# Reading a minibinder interface, mutation by mutation

The target is a (2Fe-2S)-binding protein from Mycobacteriales, possibly a single domain of it, and the starting design is an 82-residue helical minibinder. All structures and binding changes here are computational predictions, not experimental observations.

Target sequence: MATVTVQPSGVRFGAADGQTIMAAAEAAGYRWPTICGGNGECLVCHVEVLAHPDRLAPPSETESRAVRGISGDHGGRGDQVRLACQAAVHGDVVVRKRGVRARRQEPSA

Starting design: SDMFRGFSPRQRRRVLRVLRPYVRLYRERGISSDAEVRRFIRDMFARHPEVLKITPEDFAELSADELRNIMRIMARIVRRNQ

The binder's N-terminal loop lies against target Ile35 and Gly37. Helix 3 and its flanking loops cover target Pro33, Leu43 and Val44, while helix 4 runs past target Glu41 and Cys42. Each candidate mutates the current lead, meaning the best binder so far.

## 1. Leu62Val

Binder Leu62, in the loop before helix 4, rests against target Leu43, His46 and Ile70. If valine is introduced, the predicted verdict is impaired binding, so the starting design stays. The variant has no reliable placement, but valine may be too short to reach this largely nonpolar patch.

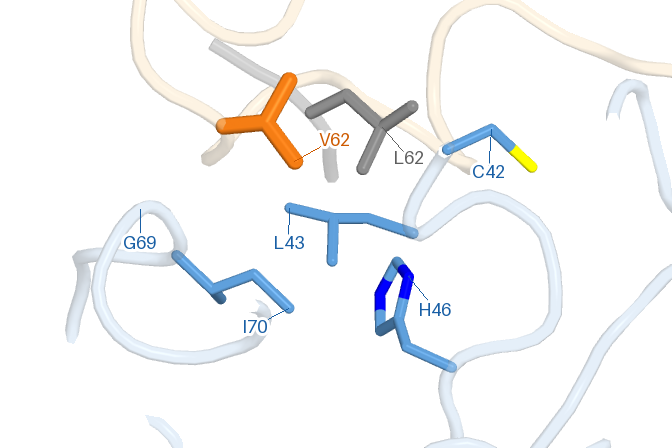
Leu62Val, with the old side chain gray, the new one orange, and target residues including Leu43, His46 and Ile70 blue. Throughout, dashed lines are the polar contacts of just the one model drawn; some don't hold up in repeat predictions, and the text doesn't count them.

## 2. Thr55Pro and Glu61Gly

In the loops flanking helix 3, binder Thr55 grazes target Arg101 and binder Glu61 grazes target His46. Predicted binding strength is far higher with these mutations, and the candidate becomes the current lead.

Pro55 sits against target Arg98 and Gly99, and Gly61 forms a backbone-to-backbone hydrogen bond with target Ser71. Binder Ile54 also gains target Pro33 and Val44. Proline may stiffen one loop while glycine lets the other bend closer, though this comparison cannot divide the credit.

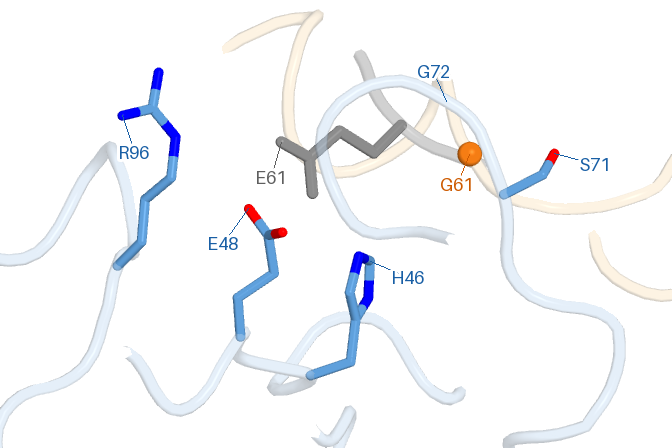
Glu61Gly near target His46, Ser71 and Gly72.

## 3. Leu62Glu

Binder Leu62 now touches target His46 and Ile70. The computed consequence of glutamate here is a large loss in binding, and leucine stays. No dependable complex emerges. Placing a charge against a hydrophobic patch is probably costly, and together with the valine result this suggests a need for both reach and nonpolar character.

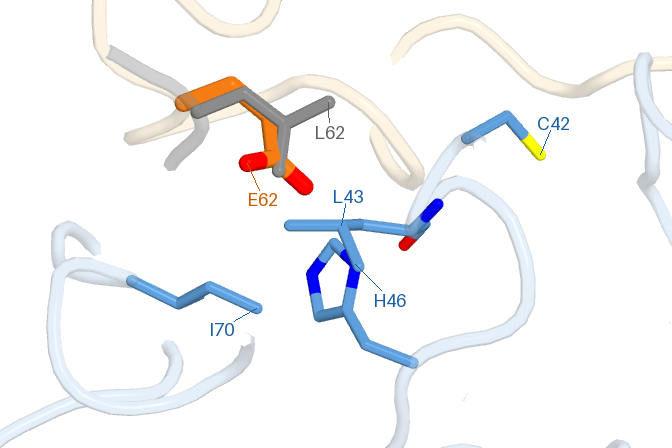
Leu62Glu overlaid on the earlier pose, near target Leu43, His46 and Ile70.

## 4. Asp2Gly and Gly61Asp

Binder Asp2, in the N-terminal loop, brushes target Ile35, Cys36 and Gly37, while binder Gly61 bonds to target Ser71. With both mutations, binding is predicted to be severely impaired, and neither is kept. The docking is uncertain. Aspartate might resist a backbone shape that glycine allows, but either change could be responsible.

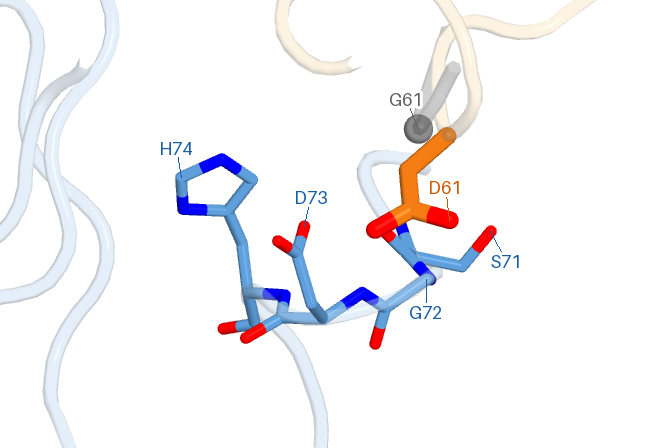
Gly61Asp overlaid on the earlier pose, near target Ser71, Gly72 and Asp73.

## 5. Pro55Ser

Binder Pro55 leans on target Arg98 and Gly99. Modelled binding for the serine variant seems weaker than for the current lead, so proline remains. Serine finds no lasting partner, although binder Lys53 gains contact with target Arg31. The proline ring probably supplies both packing surface and loop rigidity.

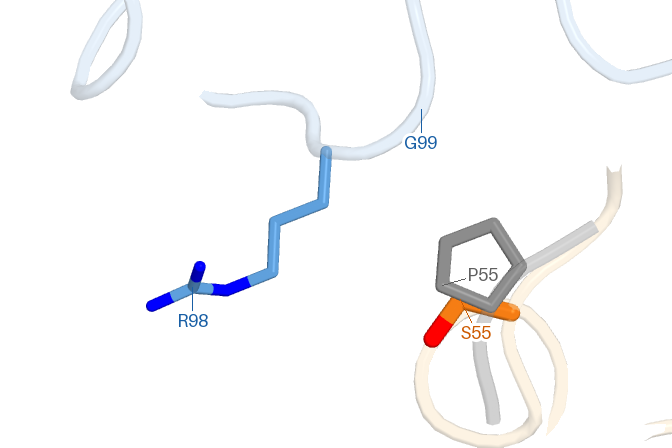
Pro55Ser beside target Arg98 and Gly99.

## 6. Arg76Val

Binder Arg76, on helix 4, forms a salt bridge with target Glu41. The predicted consequence of valine is a gain in binding, and this becomes the current lead.

Val76 makes no persistent target contact, while the backbone of binder Gly6 gains a hydrogen bond to target Arg31. The local contacts do not explain the gain. Possibly the bridge is dispensable because binder Arg72 can pair with the same glutamate.

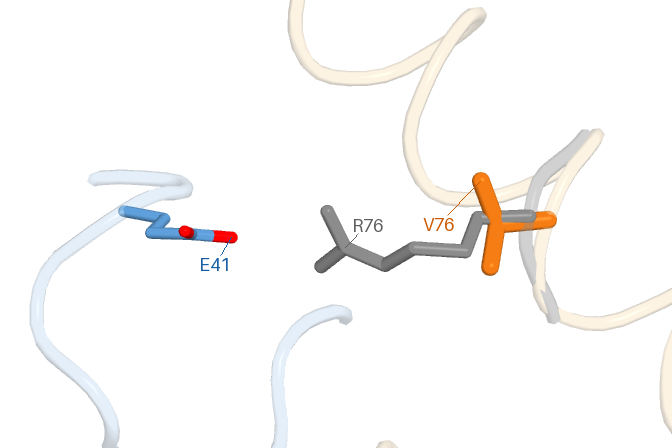
Arg76Val near target Glu41.

## 7. Arg5Ala

From the N-terminal loop, binder Arg5 forms a salt bridge with target Glu26 and lies against target Gly37, hydrogen-bonding to its backbone. If alanine is introduced, binding is expected to suffer, so arginine stays.

Alanine holds none of these contacts. Binder Gly6, Asp58 and Ile73 also lose their contacts with target Arg31, Pro33 and Cys36, respectively, suggesting that the arginine helps seat the wider interface.

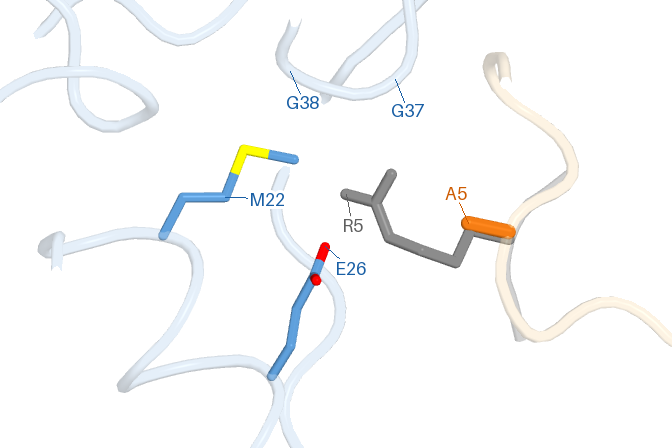
Arg5Ala near target Met22, Glu26 and Gly37.

## 8. Phe7Tyr

Binder Phe7, in the same loop, lies against target Arg31. Predicted binding is far weaker with tyrosine, and the current lead stands. The variant cannot be placed with confidence. Tyrosine adds only a hydroxyl, which may crowd its neighbours or be buried without a partner.

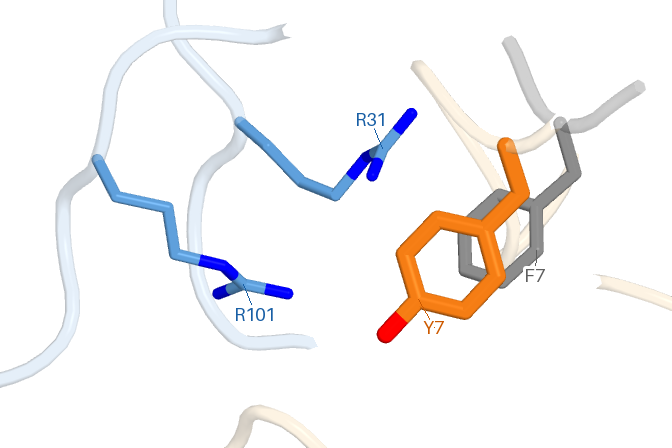
Phe7Tyr overlaid on the earlier pose, near target Arg31 and Arg101.

## 9. Ile70Asn

Binder Ile70, on helix 4, contacts target Cys42 and Val44. The computed effect on complex formation is a gain, making this the current lead.

Asn70 still touches target Cys42 and now hydrogen-bonds to its backbone, while binder Leu62 regains target Leu43. A compact amide that satisfies a backbone polar group may be worth more here than hydrophobic packing alone.

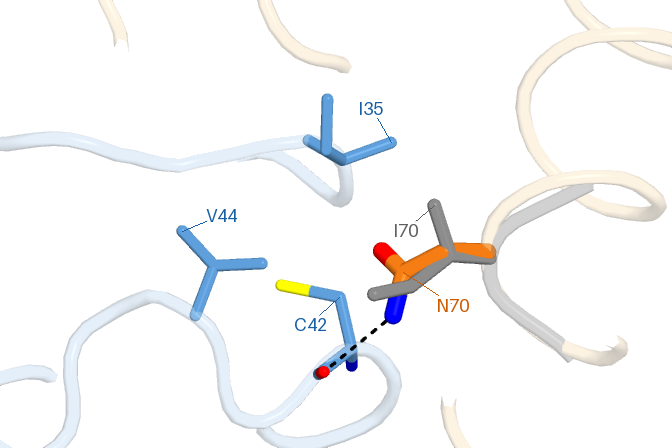
Ile70Asn beside target Ile35, Cys42 and Val44.

## 10. Asp2Trp

Binder Asp2 only skims target Ile35, Cys36 and Gly37. If tryptophan replaces it, the predicted verdict is severe impairment, and aspartate is retained. No trustworthy arrangement results. The bulky indole might displace the loop, but such light original contacts do not establish a cause.

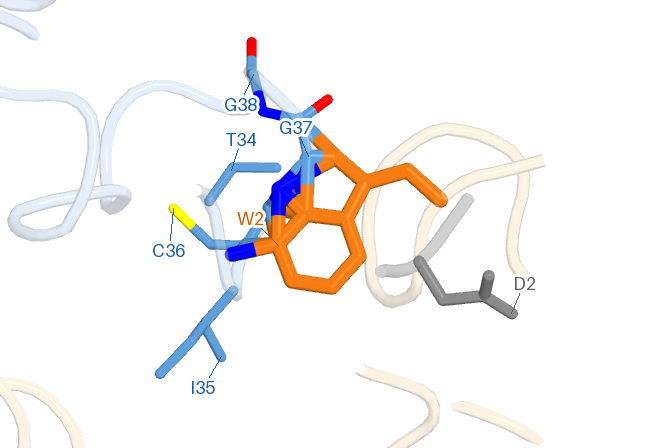
Asp2Trp near target Ile35, Cys36 and Gly37.

## 11. Asn70Tyr

Binder Asn70 nestles against target Cys42 and bonds to its backbone. Modelled binding for the tyrosine variant falls far below that of the current lead, which is kept. With no settled geometry to inspect, a reasonable inference is that the ring overfills a space that accommodates isoleucine or asparagine.

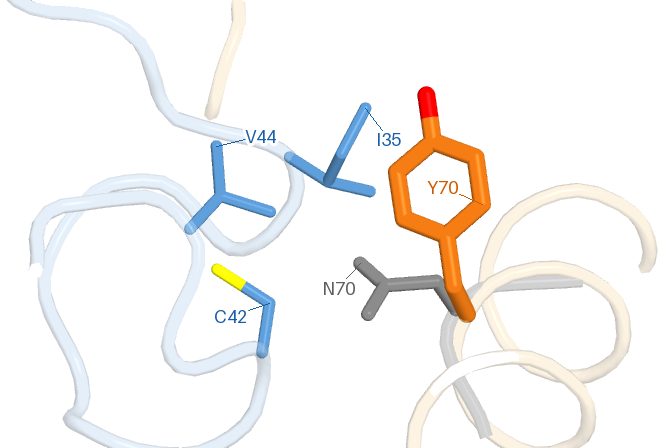
Asn70Tyr overlaid on the earlier pose, near target Ile35, Cys42 and Val44.

## 12. Phe7Ala

This mutation removes the binder ring that meets target Arg31. The predicted consequence is a large loss in binding, so phenylalanine stays. The complex is again poorly defined. Since alanine and tyrosine both fare badly, the site seems to need nonpolar bulk without a polar tip.

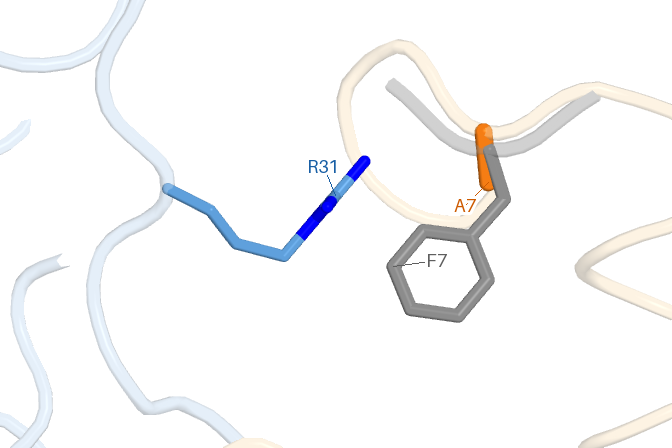
Phe7Ala overlaid on the earlier pose, near target Arg31.

## 13. Lys53Glu and Asn70Lys

Binder loop residue Lys53 sits near the similarly charged target Arg101, and binder Asn70 bonds to target Cys42. If both change, binding is expected to drop sharply, and neither mutation carries forward.

No reliable placement is found. Glutamate could in principle relieve repulsion, whereas lysine puts a long, charged chain in the amide's place. Their separate effects remain unknown.

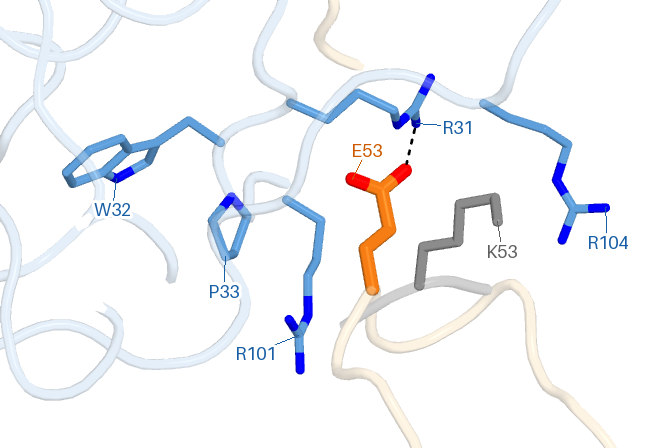
Lys53Glu near target Arg31, Arg101 and Arg104.

## 14. Asp58Asn

Binder Asp58, on helix 3, touches target Pro33 and forms a salt bridge with target Lys97. Predicted binding with asparagine seems about level with the current lead, which stays.

Asn58 instead hydrogen-bonds to the backbone of target Arg98. Binder Arg5, Lys53 and Asn70 pick up target Thr34, Arg31 and Ile35, respectively, while binder Phe45 leaves that isoleucine. These exchanges may roughly cancel.

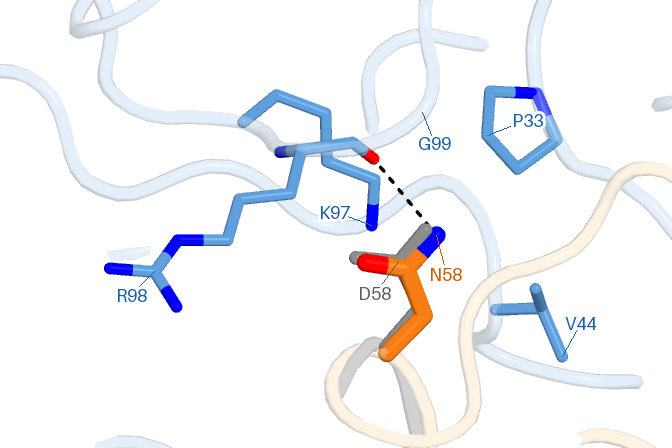
Asp58Asn near target Pro33, Lys97 and Arg98.

## 15. Met3Ile and Gly6Pro

In the N-terminal loop, binder Met3 lies against target Ile35, their backbones hydrogen-bonded, and binder Gly6 lightly touches target Arg31 and Arg103. The computed consequence of the pair is a large loss in binding, and both are dropped. The docking is unresolved. Isoleucine and proline both restrict backbone shape, so either might distort the loop.

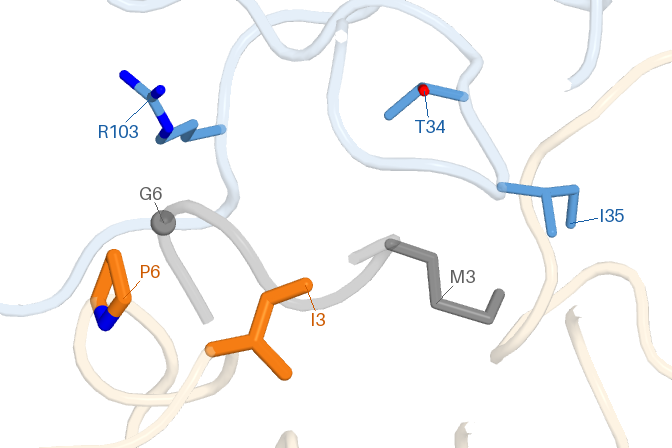
Met3Ile and Gly6Pro overlaid on the earlier pose, near target Thr34, Ile35 and Arg103.

## 16. Ile54Glu and Arg72Glu

Binder loop residue Ile54 covers target Pro33, Ile35 and Val44, while Arg72 on binder helix 4 pairs with target Glu41. With both glutamates, the predicted verdict is severe impairment, so the current lead holds.

No convincing complex forms in the model. One mutation brings charge to a hydrophobic patch and the other sets acid against acid, and either could account for the result.

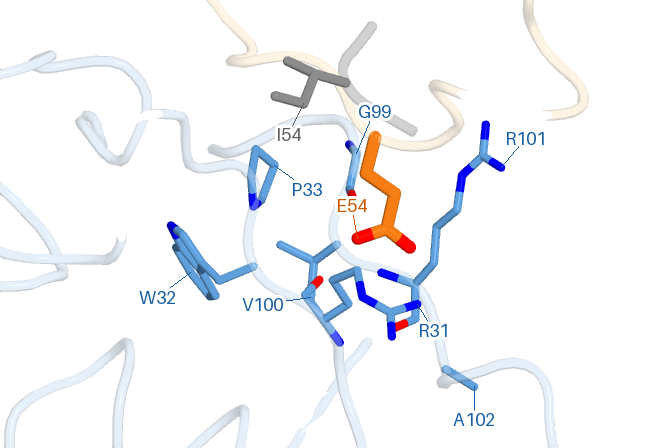
Ile54Glu overlaid on the earlier pose, near target Trp32, Pro33 and Arg101.

## 17. Arg10Val

Binder Arg10, on helix 1, forms a salt bridge with target Glu106. Modelled binding with valine seems about equal to that of the current lead, and arginine is kept. Val10 meets target Ser108 and Ala109, while binder Arg72 loses its bridge to target Glu41. New packing at the target's tail may offset the lost charge pairing.

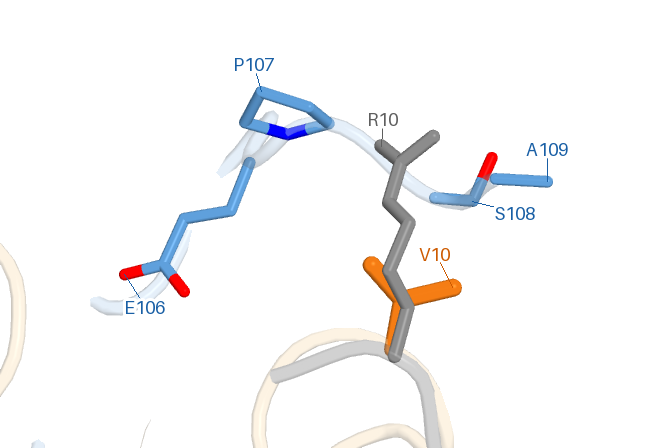
Arg10Val near target Glu106, Ser108 and Ala109.

## The resulting design

Candidate 9 is the best overall. It carries Thr55Pro, Glu61Gly, Ile70Asn and Arg76Val, and is predicted to bind far better than the start, with a confidently modelled interface.

Final sequence: SDMFRGFSPRQRRRVLRVLRPYVRLYRERGISSDAEVRRFIRDMFARHPEVLKIPPEDFAGLSADELRNNMRIMAVIVRRNQ

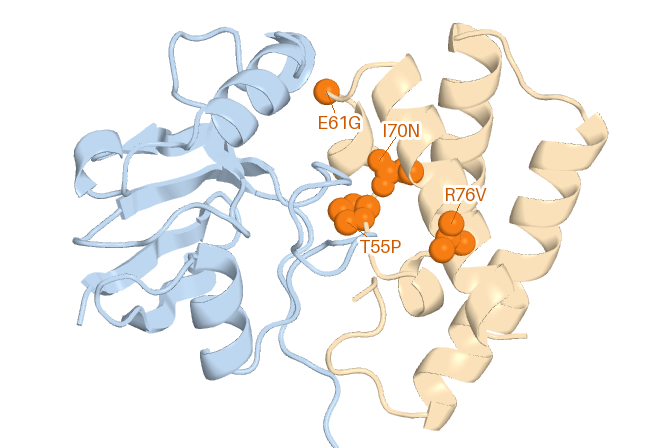
The whole final complex, with the target pale blue, the binder pale orange, and side chains that differ from the start as orange spheres.

## What this target wants

The predictions favor hydrophobic cover over target Pro33, Ile35, Leu43 and Val44, supplied by binder Met3, Phe45, Ile54, Phe59, Leu62, Ile73 and Met74. Around that core, they favor binder Arg5 reaching target Glu26, binder Phe7 against target Arg31, and a compact amide at binder position 70 for the backbone of target Cys42. In the binder's central loops, they favor proline at 55 together with glycine at 61.

Salt bridges vary in predicted value: binder positions 10 and 58 tolerate the neutral replacements tried, and 76 does better with valine. The binder changes to avoid are shortening or charging Leu62, trimming Arg5, swapping Pro55 for serine, shrinking or hydroxylating Phe7, and placing large aromatics at 2 or 70. Acidic residues at 54, 61 and 72, lysine at 70 and a stiffer N-terminal loop also look risky, though that evidence comes only from paired mutations.